Changes to a nanobody designed against KaiB

The target is the circadian clock protein KaiB from an Anaerolineae bacterium.

Target sequence: MSMNEPYRSETNYILRLFVAGDERNSYLAKINLKHICDNYLNGRHQLEVIDVLENVEAAVRNHVLVTPMLVLVAPRPEVTIIGNLSNTQRVLDALRLNG

Starting nanobody, numbered sequentially along the chain: QVQLVESGGGLVQAGGSLRLSCAASGRTSGLYDVGWFRQAQGKEREFVATIRLSSGKTYYTNSVKGRFTISRDDATNTVYLQMNSLKPEDTAIYYCAAALWRYTTPPTKEEDYNYWGQGTQVTVSS

Modelled complex:
């Protein structure tokens, strides 16, 4: 039995999720992103959640026109995903997660 | 991968005090916020207080400001809720919760939290 080493899975993902208060799709994006992080990232992520209703300057600075919006900041290239993240495979593909 | 266990609940007379504890175990180094929620019989679970572990900064719902204090002891991975001047309206099951994600504003919603305890009952008699 050969041991297959490792572990491109050591990559740490830096993510930002832009949400808007109690918006239903923002709520769903948080729920769906929890599922993705728990099942496919295994703690290999750092995620910041930014409520644009409480931080207008961050929304402007990041060109946030639609919420929810998920941004993969690292590894490069940067990717933006809009919507409630309900299609798991599409999110995984956009994040370039081997699956 | 993180377990939260609440303790310290019980029966107390109005005007009294009670201290709740939330002991965290497992992979706790990645947590950003620990908070308390409560659920009275027949009502939705509501936010009470939260503490940002990195800074010690606290945030409270209006009905408990000045009466409740959230604090932490990093040596024991424990967060406390000191409840003073208790009222019958404070009667509820109190839940500890922990957030794995960094929120730029205080996380006051249930969906902001990734891990939950099983709850401890607080009953305030008149």
């Amino acid at each position: 039995m050969s041991m297959n080493e490792p572990y491109r899975s050591e990559t740490n993902y830096i993510l930002r999720l832009f949400v808007a208060g109690d918006e239903r799709n923002s709520y769903l994006a948080k729920i769906n992103l929890k599922h993705i992080c728990d099942n496919y990232l295994n703690g290999r992520h750092q995620l910041e959640v930014i409520d644009v209703l409480e931080n207008v300057e961050a929304a402007v600075r990041n060109h946030v026109l639609v919420t929810p919006m998920l941004v993969l900041v690292a590894p490069r290239p940067e990717v933006t995903i809009i919507g409630n993240l309900s299609n798991t495979q599409r999110v995984l593909d956009a994040l370039r997660l081997n699956g | 991968q993180v377990q939260l266990v609440e303790s310290g609940g019980g029966l107390v007379q109005a005007g009294g005090s009670l201290r709740l504890s939330c002991a965290a175990s497992g992979r706790t180094s990645g947590l950003y916020d620990v908070g308390w929620f409560r659920q009275a019989q027949g009502k939705e679970r509501e936010f009470v207080a939260t503490i940002r572990l990195s800074s010690g900064k606290t945030y409270y719902t209006n009905s408990v400001k000045g009466r409740f204090t959230i604090s932490r002891d990093d040596a024991t991975n424990t967060v406390y809720l000191q409840m003073n001047s208790l009222k019958p309206e404070d009667t509820a099951i109190y839940y500890c919760a922990a957030a794995l994600w960094r929120y730029t504003t205080p996380p006051t919603k249930e969906e902001d939290y990734n891990y939950w305890g099983q709850g401890t009952q607080v009953t305030v008699s008149s």

All structures and binding effects described here are computed, and none has been measured.

Is the G30S+R102L variant a weaker or stronger partner for the target? The nanobody's Gly30, in CDR1, makes no lasting contact. Its Arg102, in CDR3, pairs backbone to backbone with the target's strand at Leu47 and Val49 and forms a salt bridge to Glu48. Much weaker, the prediction says, and no reliable pose emerges. Losing the salt bridge may matter, but the two changes are not tested apart. The starting design remains the parent sequence, the best so far and the basis for the next trial.

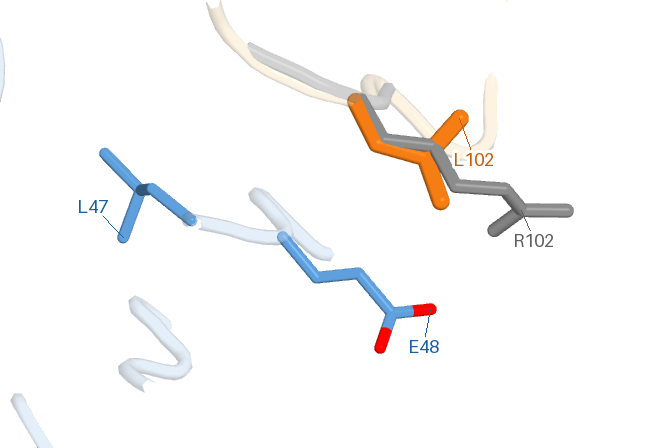
R102L near the target's Leu47 and Glu48, with the old side chain in gray, the new one in orange and target residues in blue. Dashes in these pictures mark polar contacts in a single prediction; the text follows the consensus of the predictions, so the two can differ.

What is the net effect of Y103F+K109E on binding? Both positions are in CDR3: Tyr103 rests against the target's Val49, and Lys109 forms a salt bridge with its Asp22 while lying near its Lys30. A large predicted loss, with no dependable pose. Glutamate probably repels Asp22, though the missing tyrosine hydroxyl could also contribute.

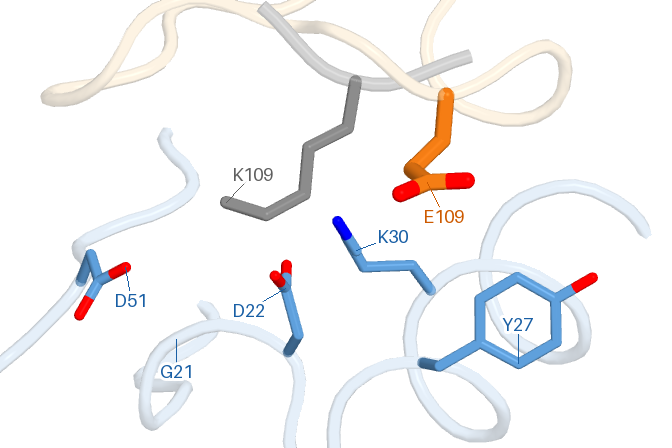
K109E with the target's Gly21, Asp22, Tyr27, Lys30 and Asp51.

Does K109D, which replaces only the lysine paired with the target's Asp22, undermine what the parent sequence does well? Yes, severely, and the variant cannot be modelled in place with confidence. An acid here suffices for the loss, suggesting that complementing Asp22 matters more than escaping the like charge of the target's Lys30.

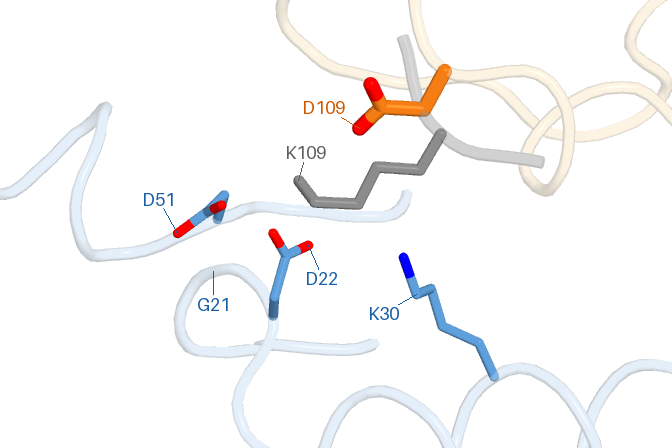
K109D with the target's Gly21, Asp22, Lys30 and Asp51.

Is binding better after Y103N+N114L, or not? Tyr103 lies on the target's Val49, while Asn114, also in CDR3, only grazes its Lys34. Not better: it is predicted to be far worse, without a trustworthy pose. Small, polar asparagine may cover valine poorly, although the leucine could share the blame.

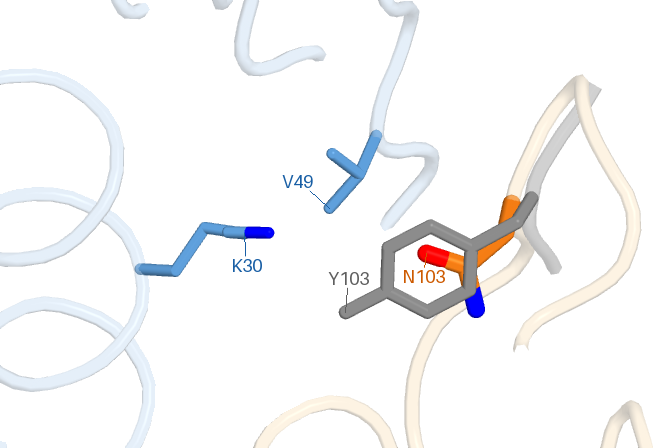
Y103N with the target's Lys30 and Val49.

Is the Y113Q variant a weaker or stronger partner? Tyr113, in CDR3, hydrogen-bonds to the target's Lys34 through its backbone. Stronger, by prediction, so it becomes the parent sequence. Glutamine keeps that bond, and the nanobody's Lys109 gains a hydrogen bond to the backbone of the target's Gly21. The new side chain adds no contact, so any benefit is probably indirect, perhaps in how the loop settles.

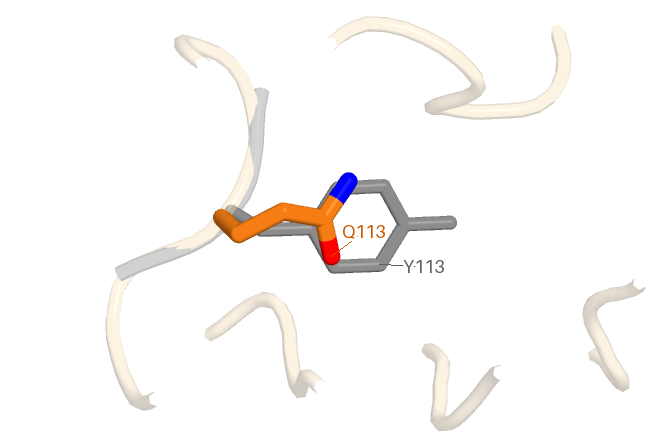
Y113Q, with no target residue near enough to be drawn.

What does T105P do to binding overall? Thr105, in CDR3, leans on the target's Glu54. A net gain is predicted, and the change is carried forward. Proline still touches Glu54, while the nanobody's Thr104 gains backbone pairing with the target's Asp51, and its Glu111 a salt bridge to Lys30. Some packing goes: Trp101 leaves the target's Leu33 and Val49, and Thr104 leaves Glu48. Proline restricts the backbone and may hold it in a shape that extends the strand pairing.

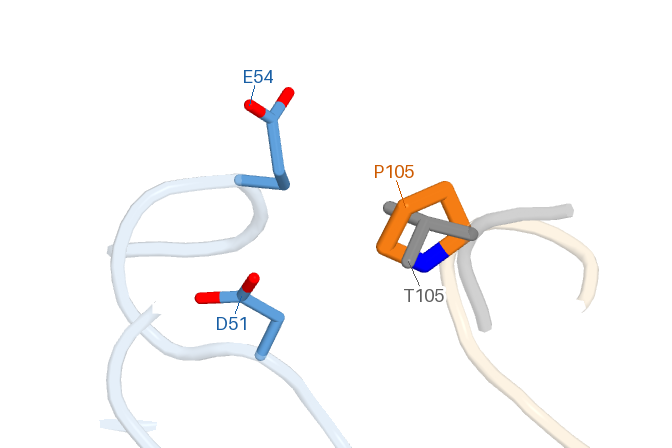
T105P with the target's Asp51 and Glu54.

Does W101N+R102V undermine the parent sequence? Trp101, in CDR3, sits against the target's Lys34, Cys37 and Leu47 and hydrogen-bonds to His45, while Arg102 pairs with the strand. Yes, predicted binding falls sharply. Asn101 retains only Leu47, whereas Val102 keeps the backbone pairing and touches Glu48. The nanobody's Lys109 also moves away from the target's Lys30. Losing the broad ring that spans helix and strand seems the likelier cause, though neither change is isolated.

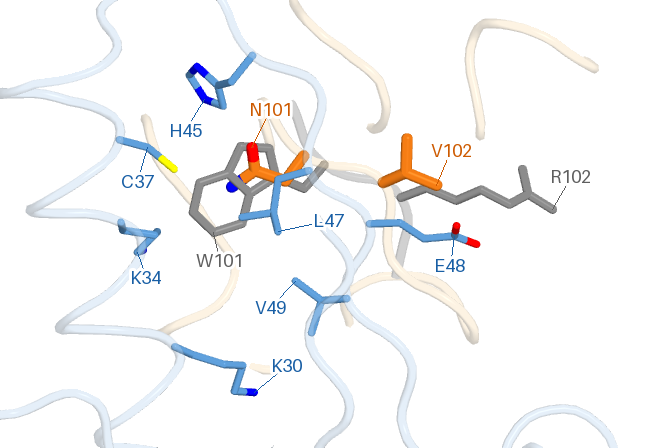
W101N+R102V with target residues including Lys34, Cys37, His45, Leu47 and Glu48.

Does binding improve with R27L+E111Y, or not? The nanobody's Arg27, in CDR1, just brushes the target's Gly43. Its Glu111, in CDR3, meets the target's helix, resting on Tyr27, forming a salt bridge with Lys30 and bonding to Lys34 through its backbone. It does not, and is computed to be far worse. Leu27 makes no stable contact. Tyr111 keeps Tyr27 and Lys34 and hydrogen-bonds to Asp22, but the salt bridge is gone. The pose shifts, breaking the bonds from Trp101 to the target's His45 and from Gln113 to its Lys34. A bulky, neutral ring may suit this lysine-bearing helix poorly, though R27L could contribute.

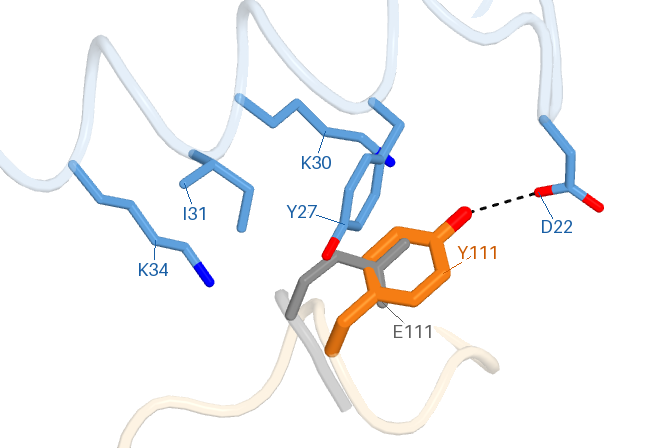
E111Y with the target's Asp22, Tyr27, Lys30, Ile31 and Lys34.

Does L100S make a weaker or stronger partner? Leu100, in CDR3, has only glancing contact with the target's His45. Apparently neither: predicted binding is about level, and the parent sequence stays. Serine has no regular contact, and neighbouring Trp101 regains the target's Leu33. The leucine seems to contribute little.

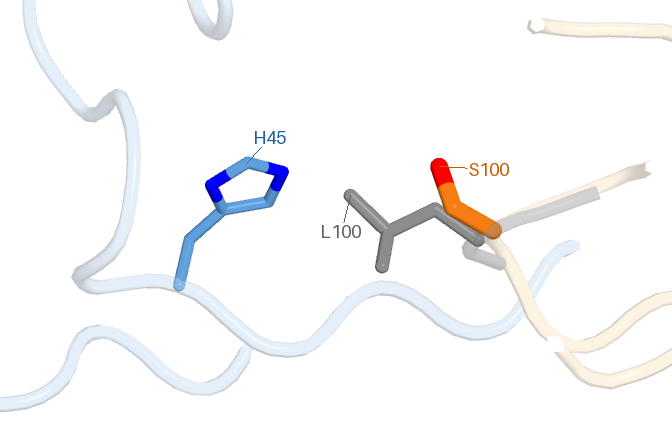
L100S with the target's His45.

What is the net effect of Y103R, which replaces the ring lying on the target's Val49? A heavy computed loss, with no credible pose. A flexible, charged side chain is presumably a poor substitute against this nonpolar residue.

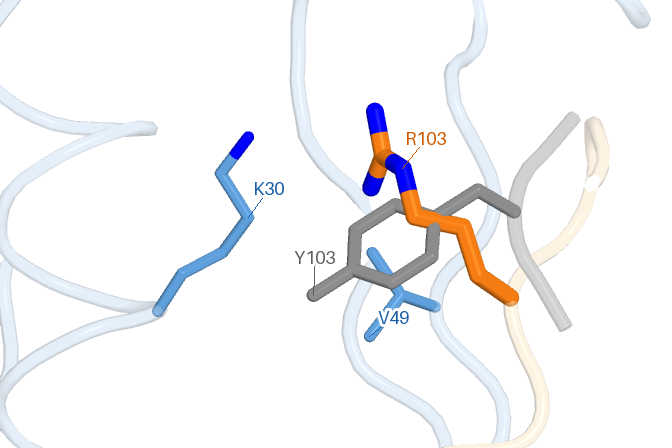
Y103R with the target's Lys30 and Val49.

Does L100T+Y103P undercut the parent sequence? Leu100 skims the target's His45, and Tyr103 covers its Val49. Yes, the prediction is far poorer, and no pose is convincing. Since position 100 tolerated serine, proline is the stronger suspect: it removes the aromatic ring and may distort the segment that pairs with the target.

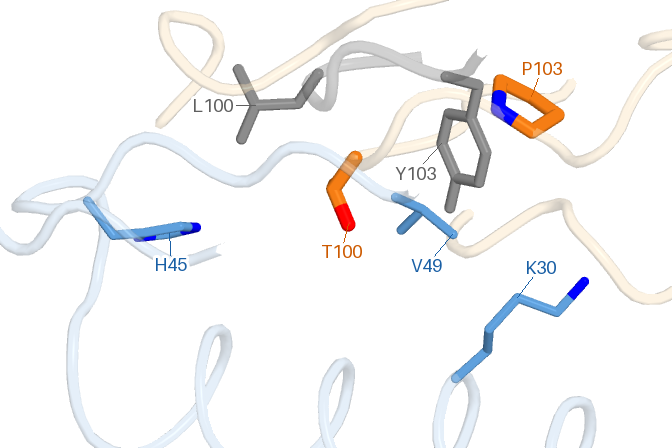
L100T+Y103P with the target's Lys30, His45 and Val49.

Is binding better after W101L+R102Y, or not? Trp101 contacts the target's Lys34, Cys37, His45 and Leu47, and Arg102 runs alongside its Leu47 and Val49. It is expected to be much worse, and the placement is uncertain. Leucine is nonpolar but lacks tryptophan's reach and hydrogen-bonding group. That could explain the loss, although the tyrosine's part is unknown.

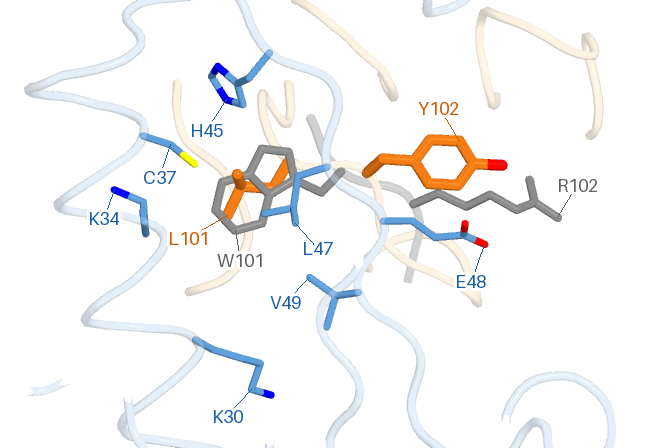
W101L+R102Y with target residues including Lys34, Cys37, His45, Leu47 and Val49.

Is the K109R+D112E variant a weaker or stronger partner? Lys109 forms a salt bridge with the target's Asp22, and Asp112, also in CDR3, forms one with its Lys30. Stronger, as modelled, and both changes enter the parent sequence. Arg109 reaches Asp51 as well as Asp22 and lies against Gly21, though it remains near Lys30. Glu112 keeps its salt bridge, and the nanobody's Glu111 now also nestles against the target's Lys30 and Ile31. Arginine's broad charged tip plausibly suits the paired acids, but the credit cannot be divided between the changes.

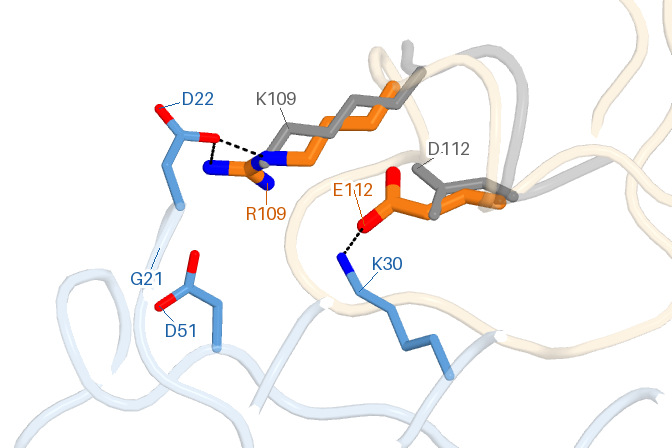
K109R+D112E with the target's Gly21, Asp22, Lys30 and Asp51.

What is the net effect of P105E, at the proline resting on the target's Glu54? A steep predicted loss. Glutamate still touches Glu54, now placing like charges together, and the nanobody's Thr104 loses its backbone pairing with Asp51. Renewed packing of Trp101 on the target's Val49 and Thr104 on its Glu48 does not compensate. Repulsion and a looser backbone probably both count.

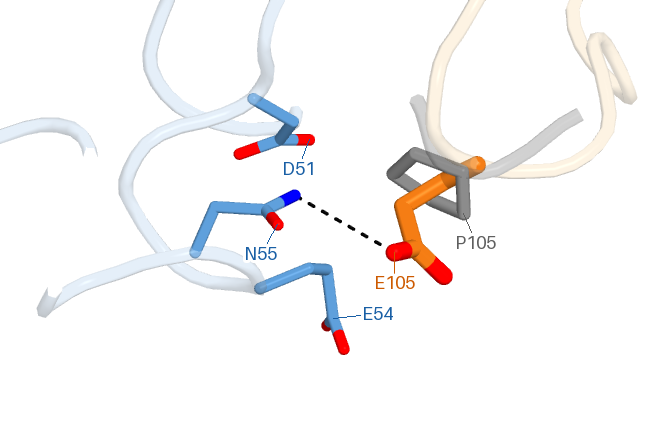
P105E with the target's Asp51, Glu54 and Asn55.

Does Y103E, replacing the tyrosine against the target's Val49, undermine the parent sequence? Yes, greatly, according to the prediction, which yields no secure pose. With arginine and glutamate both faring poorly, the trouble seems to be trading the ring for a charge of either sign.

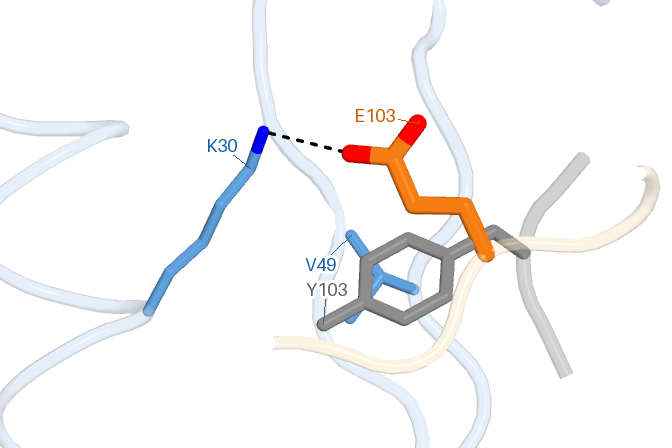
Y103E with the target's Lys30 and Val49.

Is binding better after R109N, or not? Arg109 links the target's Asp22 and Asp51 and touches its Gly21. No, it is predicted to be worse. Asparagine only brushes Asp22 and Lys30. Being short and neutral, it forfeits the salt bridges, but it presumably avoids the repulsion that acids met here in earlier parent sequences.

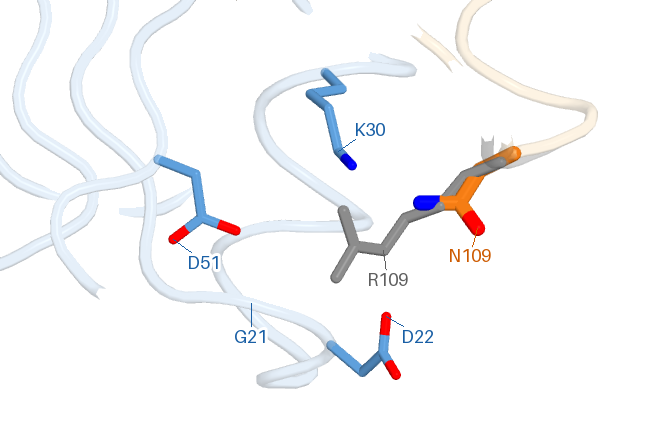
R109N with the target's Gly21, Asp22, Lys30 and Asp51.

Is Y103R a weaker or stronger partner when made in the current parent sequence, where Tyr103 still lies on the target's Val49? Far weaker in the prediction, again without a reliable pose. The gains elsewhere apparently cannot make up for losing this tyrosine.

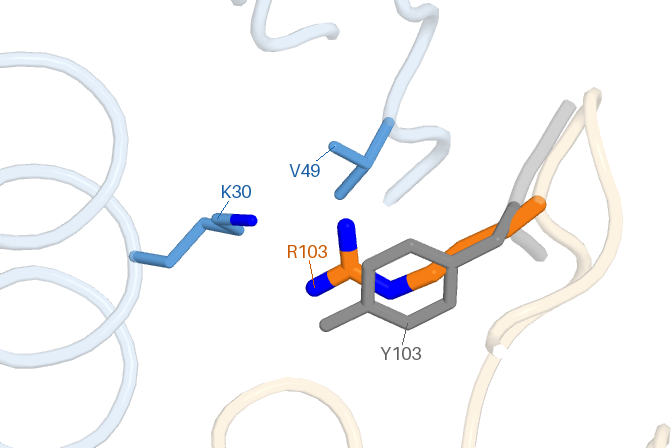
Y103R, laid onto the earlier design's pose, with the target's Lys30 and Val49.

The best design carries T105P+K109R+D112E+Y113Q. It is predicted to bind far better than the starting nanobody, with a confidently modelled interface.

Final sequence: QVQLVESGGGLVQAGGSLRLSCAASGRTSGLYDVGWFRQAQGKEREFVATIRLSSGKTYYTNSVKGRFTISRDDATNTVYLQMNSLKPEDTAIYYCAAALWRYTPPPTREEEQNYWGQGTQVTVSS

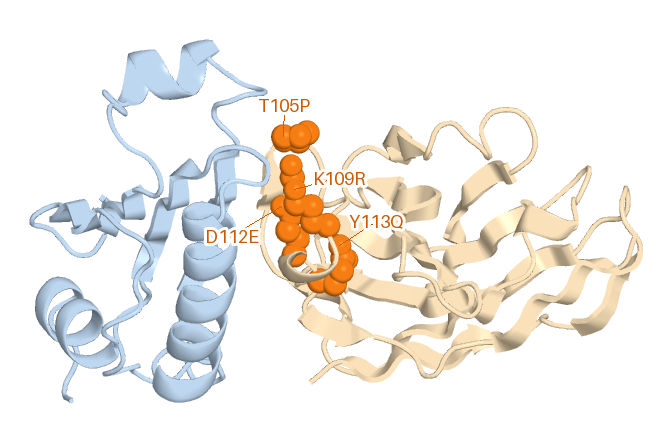
The final complex, with the target in pale blue, the nanobody in pale orange and the changed side chains as orange spheres.

What does this target want from a binder? The predictions favor a CDR3 whose backbone, at positions 102 and 104, pairs with the target's strand at Leu47, Val49 and Asp51, helped by proline at 105. They favor tryptophan at 101, between the target's helix and strand, and tyrosine at 103, on Val49. A long, positive side chain at 109, arginine in the best design, suits the target's Asp22 and Asp51, while acids at 111 and 112 complement its Lys30. Glutamine is preferred to tyrosine at 113, and position 100 tolerates serine. The predictions argue against acids at 105 or 109, a short neutral residue at 109 and either charge at 103. On the less direct evidence of paired changes, they also discourage shrinking Trp101 or giving up the acid at 111.